# Fitting a nanobody to a helical patch on Protease I

How do you cover a patch of oily and aromatic side chains when charged ones sit right beside it? That is the problem at this largely helical site on Protease I from Proteiniclasticum, where tryptophan, tyrosine, leucine and isoleucine share the surface with acids and bases. All structures and binding effects here come from computation, and none is measured.

Target sequence: MKILSFVADIFEDLELWYPLIRLKEEGWEVDVVALDKKKVYTGKYGLKAEANKTYDEVKSEDYDGLLIPGGYAPDILRVEEDCIRLTKEFNEQGKPIGMICHAGWVPVTADILRGKTGTSTKKIKADLEGAGMTWVDKEVVVSENIISSRSPKDLHVYTTAFIDEVKKYKEGK

Starting nanobody (VHH): QVQLVESGGALVQPGGSLRLSCAASGFTSKIHIARWYRQAPGKEREWVAGMVIEFDITSYEDSVKGRFTISRDDARNTVYLQMNSLKPEDTAVYYCNVFSRGEYWGQGTQVTVSS

Modelled complex:
Amino acid sequence: MKILSFVADIFEDLELWYPLIRLKEEGWEVDVVALDKKKVYTGKYGLKAEANKTYDEVKSEDYDGLLIPGGYAPDILRVEEDCIRLTKEFNEQGKPIGMICHAGWVPVTADILRGKTGTSTKKIKADLEGAGMTWVDKEVVVSENIISSRSPKDLHVYTTAFIDEVKKYKEGK
Amino acid sequence: QVQLVESGGALVQPGGSLRLSCAASGFTSKIHIARWYRQAPGKEREWVAGMVIEFDITSYEDSVKGRFTISRDDARNTVYLQMNSLKPEDTAVYYCNVFSRGEYWGQGTQVTVSS
Repeated sequence: MKILSFVADIFEDLELWYPLIRLKEEGWEVDVVALDKKKVYTGKYGLKAEANKTYDEVKSEDYDGLLIPGGYAPDILRVEEDCIRLTKEFNEQGKPIGMICHAGWVPVTADILRGKTGTSTKKIKADLEGAGMTWVDKEVVVSENIISSRSPKDLHVYTTAFIDEVKKYKEGK
Repeated sequence: QVQLVESGGALVQPGGSLRLSCAASGFTSKIHIARWYRQAPGKEREWVAGMVIEFDITSYEDSVKGRFTISRDDARNTVYLQMNSLKPEDTAVYYCNVFSRGEYWGQGTQVTVSS
């Protein structure tokens, strides 16, 4: 299995790093993509991350799922055209997309949430509803290819659900 | 019962060294991420150092980089903060934070750097 993860400054430290740990424990490959491979991205609470790919070095067809961290990073990511393009491509391919906390701003901008059910931090509930999603207050929601959760306290169920959906996607293909 | 207990805080002179320990007990899942925070009187709690264990990544707040080192001992299930070349501005209560299946905080240990 091969997973793509976005990163930008002020990512929520646990919402980036814990899913990547869980994927490594599964023996899966992960690429972290951003505009600049030389930049050290700094999380909201100071943990560092580096991208190992730029957007022009990745093809959505080569990956089995997409992870979008929360924090303030989604506010940066939602104006990056390549980030939005990739998000649309993963959705069009029916691949699992994980969104936690504020991460839903990226799928909102990609316009892929209409008719789906999901969750997030309450702070962006109105934004997700405005994009046509049914918002619910649950620790994890799986709706078609979208896996969503609210905050770091939900991470263990979020990552389990994401991994399970990637396995289902691969078995059905 | 899950517990995090910090120790090693003391009064030291400028230029001195301390090693803080954060002993973890009662955890049923591995600790994946360890962080140290500090809070000086009248200030907000601030991040000091962190470690992403499975990726072998450490990171440090700029003012402590080169002076402080975060590490761990898996056999003792303990996280450390080695603090060298201490300055008066390092005076604070130091808190351990770990993430396993959830996030846990210790009670804090006082470090005072004064002549």

Numbering runs sequentially along each chain and follows no antibody scheme. Every swap is in the nanobody, and each mutant is built on and compared with the baseline, the best design so far.

## 1. V52→I and E54→D

Both positions are in CDR2. V52 rests against target W17, I21 and L47, while E54 touches target I21 and lies near the like charge of target E25.

The mutant ranks higher and becomes the baseline. I52 contacts target W17 and I21 but not L47, and D54 has the same neighbours as the glutamate. A larger hydrophobe may fill space better, or a shorter acid may sit more comfortably, but the pair cannot be separated.

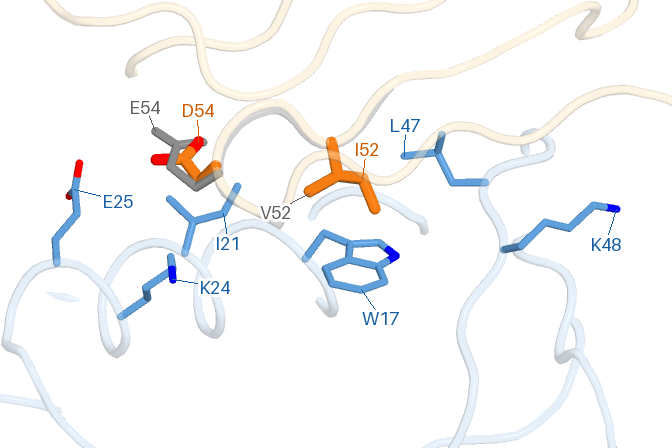
V52→I and E54→D near target W17, I21, E25 and L47, with old side chains gray, new ones orange and target residues blue. The close-ups each come from a single predicted structure, whose polar contacts are dashed; the discussion ignores those that don't recur across predictions.

## 2. S100→P

S100, in CDR3, only grazes target Y18.

Computed binding goes down sharply. Proline grazes the same tyrosine, while nanobody I33 gains contact with target W17 and the D54 backbone hydrogen-bonds to target K24. These contacts don't explain the drop. Proline restricts the backbone and removes its NH, which may disturb the loop.

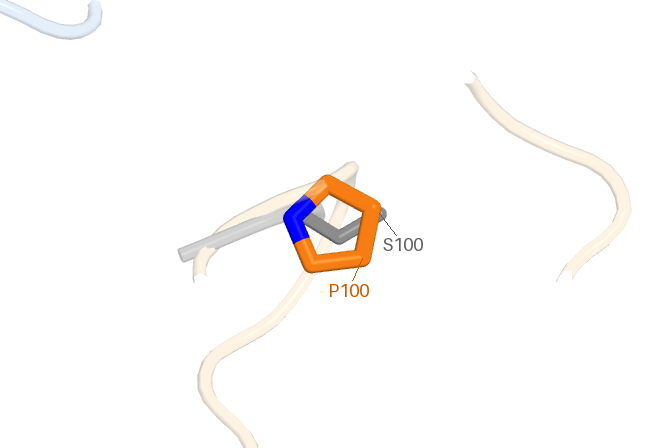
S100→P, with no target residue close enough to be drawn.

## 3. F55→D

The ring of F55, in CDR2, lies across target W17, L20, I21 and K24.

This mutant underperforms badly in silico, and no reliable binding geometry emerges. A small carboxylate probably cannot replace a broad nonpolar face, and it is costly to strip of water.

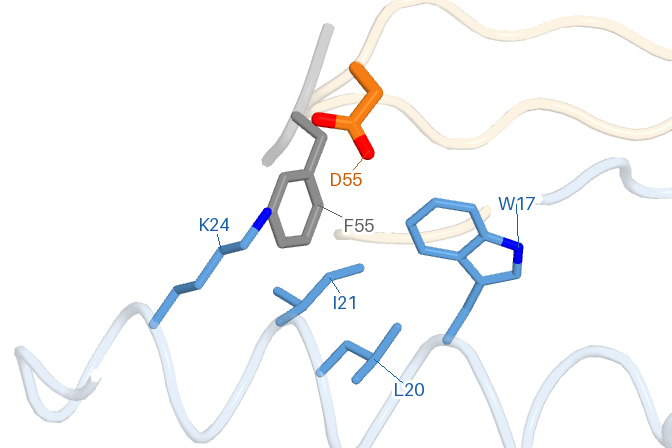
F55→D beside target W17, L20, I21 and K24.

## 4. I57→M

I57, also in CDR2, leans on target W17.

Computed binding is essentially unchanged, so the baseline keeps isoleucine. Methionine touches the same tryptophan and nothing new, suggesting that either hydrophobe serves in this pose.

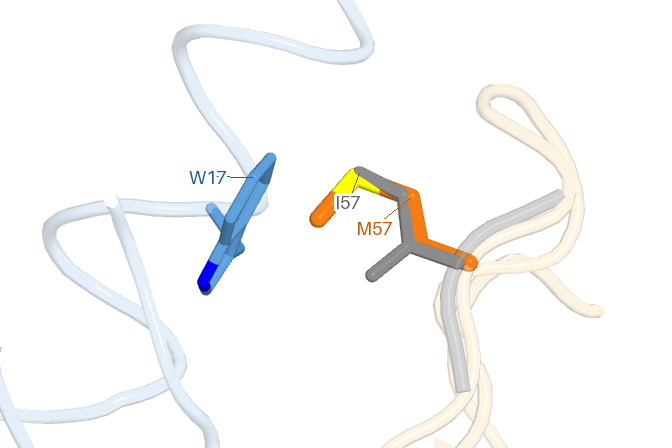
I57→M next to target W17.

## 5. R35→L and F99→M

R35, in CDR1, has a salt bridge to target D13 in the starting design, but in the current baseline it simply lies against target L14 and L47. F99, in CDR3, contacts target L14, Y18 and L155.

The double mutant ranks far lower. L35 reaches only target L14, while M99 keeps the phenylalanine's partners. Elsewhere, nanobody F55 loses target L20 and I21, I33 gains target W17 and Y18, and S59 trades target K48 for L47. Losing the rigid ring at 99 could be the cost, but either swap may be responsible.

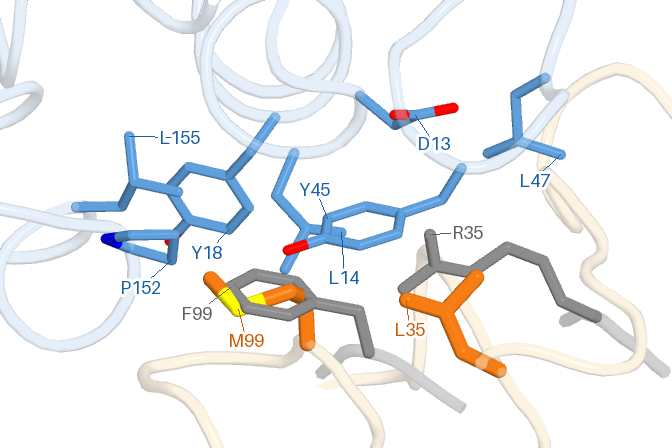
R35→L and F99→M among target D13, L14, Y18, L47 and L155.

## 6. F55→S

Here a small, neutral side chain replaces the CDR2 ring that covers target W17, L20, I21 and K24.

Computed binding goes down steeply, and the complex cannot be modelled with confidence. Since serine and aspartate both fare so poorly, charge alone is an unlikely explanation. The common factor is the missing hydrophobic bulk.

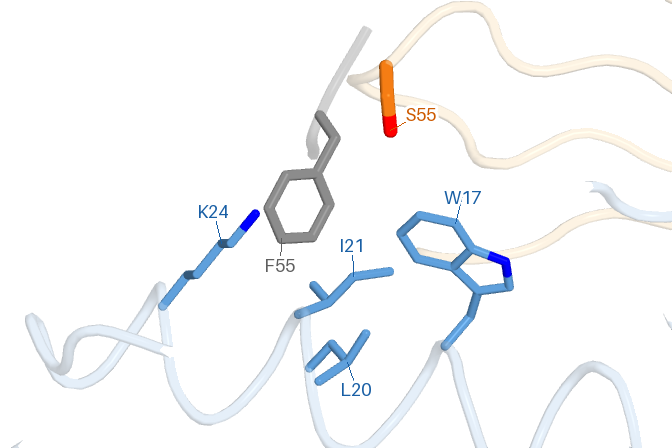
F55→S facing target W17, L20, I21 and K24.

## 7. D54→L and I57→F

In CDR2, D54 touches target I21 close to the acidic target E25, and I57 contacts target W17.

The pair underperforms the baseline in silico. L54 meets target I21, K24 and E25, and F57 spreads over target W17, K48 and A49, while nanobody R35 loses target L14. Broader contact and the removal of a like charge do not guarantee a better fit, though neither swap can be blamed individually.

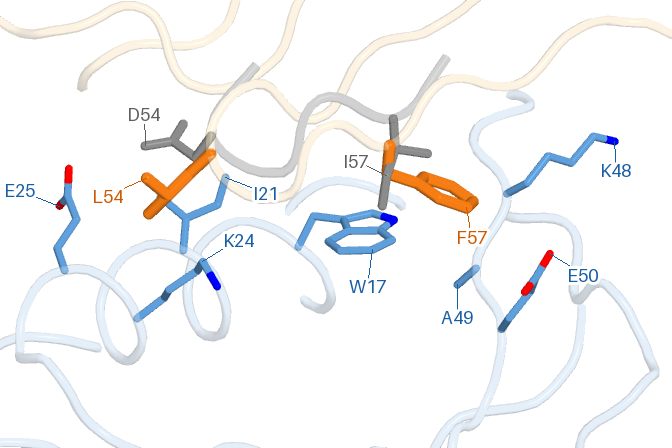
D54→L and I57→F with target W17, I21, K24, E25, K48 and A49.

## 8. R35→N

R35 runs from CDR1 alongside target L14 and L47.

With asparagine there, the design ranks much lower and has no dependable placement on the target. A short, polar amide is probably a poor partner for leucines, which arginine can at least meet with its aliphatic stem.

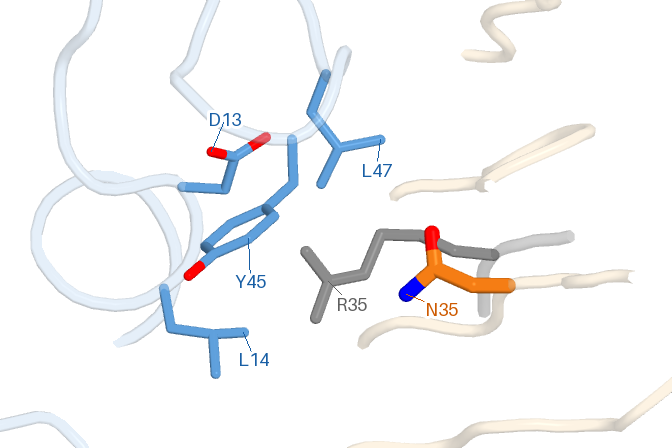
R35→N near target D13, L14, Y45 and L47.

## 9. R35→I

The same arginine, in contact with target L14 and L47, now gives way to a β-branched hydrophobe.

Computed binding goes up substantially, and this mutant is the new baseline. I35 touches target L14, and the whole pose shifts. Nanobody H32 leaves target Y18 and hydrogen-bonds to target E25, while I33 gains target W17 and Y18. Nanobody W47 loses target G46, and D54 draws back from target I21.

A compact nonpolar group plausibly suits the leucine surface and lets the nanobody reseat itself. Leucine at 35 appears only alongside F99→M, so we cannot tell whether branching matters.

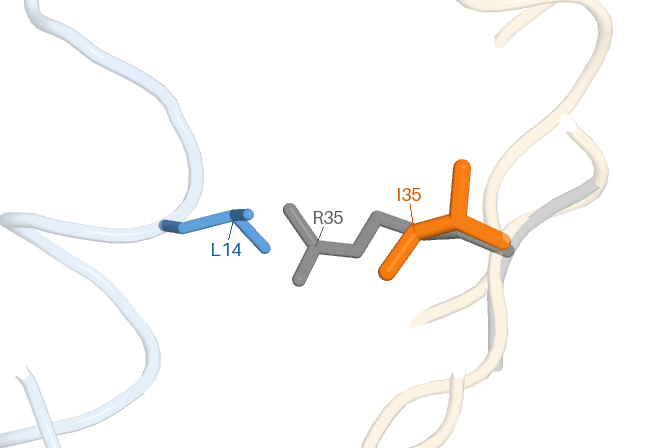
R35→I at target L14, with the old binder laid onto the new pose.

## 10. S59→F

In the current pose, S59 of CDR2 hydrogen-bonds to the backbone of target Y45 and nestles against target G46 and L47.

The mutant ranks far below the baseline, with no trustworthy model of the complex. Phenylalanine has no hydroxyl to offer and is probably too large to sit so close to the target's main chain.

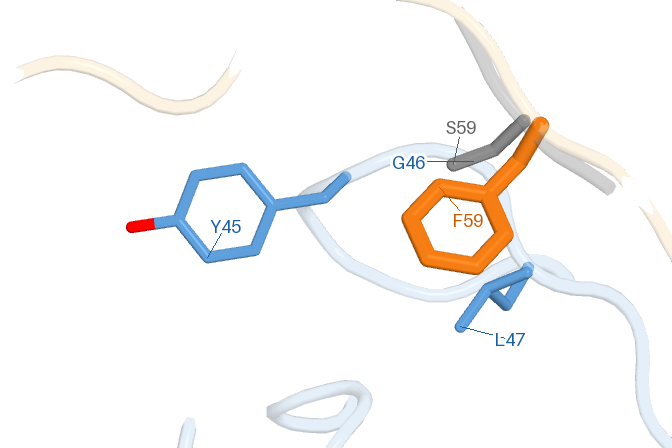
S59→F by target Y45, G46 and L47, with the mutant laid onto the earlier design's pose.

## 11. S59→E

Glutamate replaces the serine that bonds to the target Y45 backbone and touches target G46 and L47.

A large fall in computed binding follows, and the pose is again uncertain. Polarity alone is evidently insufficient. Glutamate is longer, charged and normally unable to donate a hydrogen bond, so it likely cannot do the serine's job.

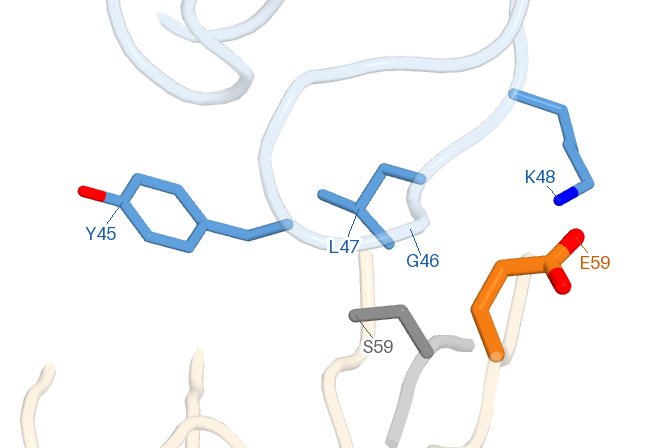
S59→E beside target Y45, G46, L47 and K48.

## 12. I57→M

This CDR2 swap returns on a baseline that now carries I35. Target W17 is still the isoleucine's partner.

The mutant outperforms the baseline in silico and takes its place. M57 keeps target W17 and extends to L47 and K48, although nanobody I33 loses target W17. The shifted pose probably brings this extra surface within reach of a long, flexible side chain. A swap that is neutral in one background can be worth repeating in another.

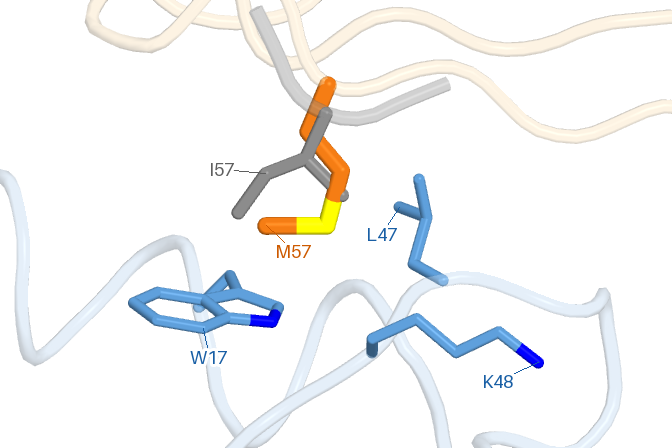
I57→M alongside target W17, L47 and K48.

## 13. D54→I

D54 now sits at the edge of the interface, just brushing target I21.

Computed binding goes down. I54 makes no lasting contact with the target, so the swap seems to expose a hydrophobe with nothing in return.

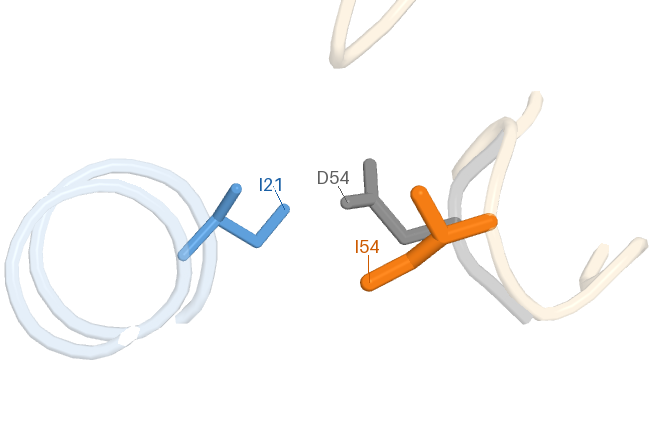
D54→I near target I21.

## 14. D54→M

A longer, more flexible hydrophobe replaces the same aspartate, which hardly reaches target I21.

This one ranks lower as well, even though M54 contacts target K24. Isoleucine, methionine and leucine (the last in a double mutant) all trail aspartate. That suggests the position prefers to face water, or that aspartate helps shape the CDR2 turn.

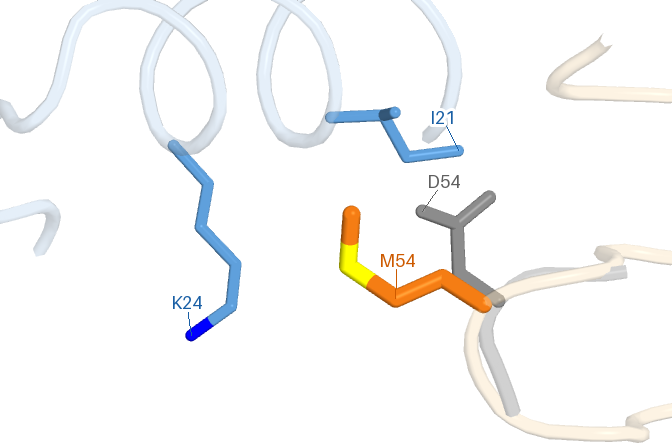
D54→M with target I21 and K24.

## 15. F99→L

F99 fits against target L14, Y18 and L155 from CDR3.

The leucine mutant underperforms by a wide margin in silico, and its position on the target is unresolved. A smaller aliphatic group probably cannot span these residues as a flat ring does. That would also fit the F99→M result, although a second swap clouds that comparison.

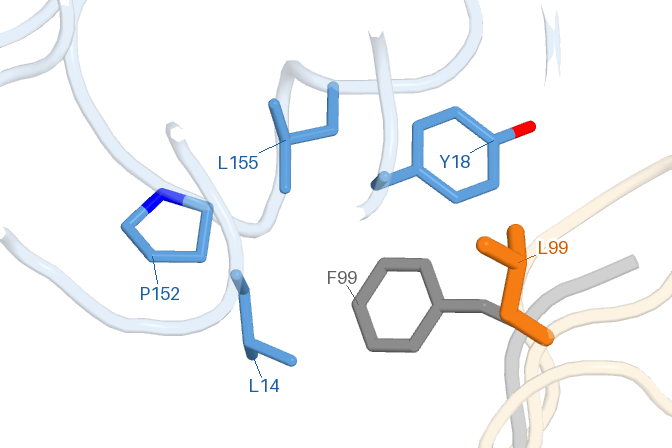
F99→L among target L14, Y18, P152 and L155, with the mutant laid onto the earlier design's pose.

## 16. S100→T

In this baseline, the backbone of S100 in CDR3 hydrogen-bonds to target Y18.

The mutant ranks about level, and serine stays. T100 preserves the bond, while nanobody R101 loses its salt bridge to target E25. A main-chain interaction plausibly tolerates an extra methyl group better than the backbone constraint of proline.

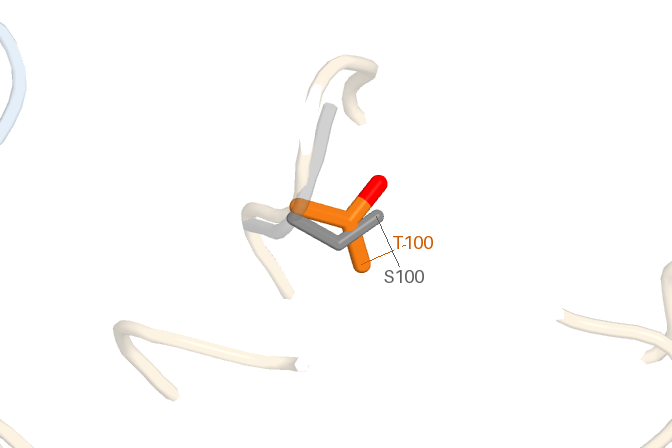
S100→T, with no target residue near enough to appear.

## 17. S59→I

Isoleucine replaces the CDR2 serine that sits against target G46 and L47 and bonds to the target Y45 backbone.

Computed binding goes down a long way. I59 touches target L14 and Y45 without the hydrogen bond, and the pose moves. Nanobody I33, W47 and I52 lose target L14, L47 and W17, respectively. New contacts from nanobody H32 to target E25 and F99 to target R22, plus a salt bridge from nanobody E44 to target K153, apparently cannot compensate. As with phenylalanine and glutamate, added bulk and the missing hydroxyl are the likely causes.

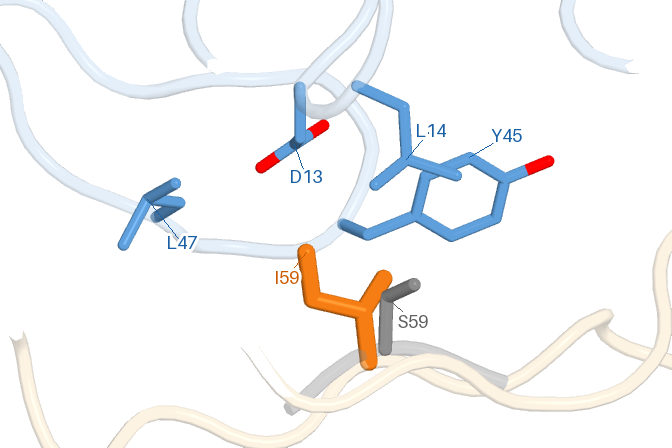
S59→I near target D13, L14, Y45 and L47, with the old binder laid onto the new pose.

## The resulting design and what the site favors

The best design overall is mutant 12, carrying R35→I, V52→I, E54→D and I57→M. It ranks far higher than the starting nanobody, and its interface is predicted with confidence.

Final sequence: QVQLVESGGALVQPGGSLRLSCAASGFTSKIHIAIWYRQAPGKEREWVAGMIIDFDMTSYEDSVKGRFTISRDDARNTVYLQMNSLKPEDTAVYYCNVFSRGEYWGQGTQVTVSS

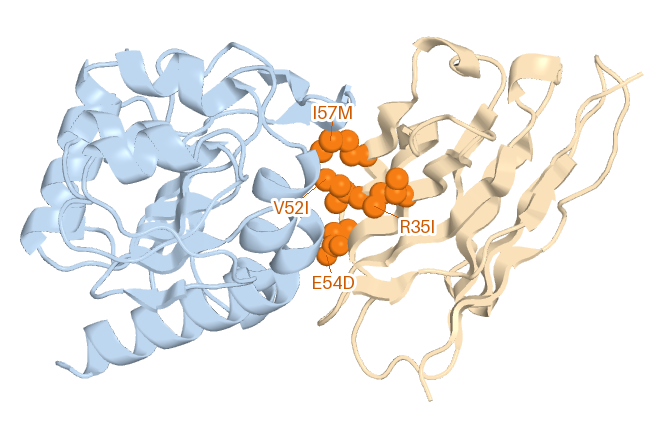
The whole final complex, with the target pale blue, the binder pale orange and side chains that differ from the start as orange spheres.

The predictions favor nonpolar cover over target L14, W17, Y18, I21 and L47. On the nanobody, that means isoleucine at 35 against target L14, supported by I33 and framework W47, and phenylalanine at 99 across target L14, Y18 and L155. Target W17 is covered by nanobody I52, F55 and M57, with the ring at 55 preferred to small polar groups and methionine useful once it can reach target L47 and K48.

Around that core, the models favor precisely placed polar groups. Nanobody position 59 needs its small hydroxyl for the target Y45 backbone, 100 accepts serine or threonine, and 54 does best as aspartate among the residues tried. Nanobody H32 bonds to target E25, and R101 pairs with target E25 and E26 despite the nearby positive charge of target R22, though neither position is varied here.

The predictions argue against arginine or asparagine at nanobody position 35, hydrophobes at 54, bulk at 59, proline at 100 and giving up the ring at either 55 or 99.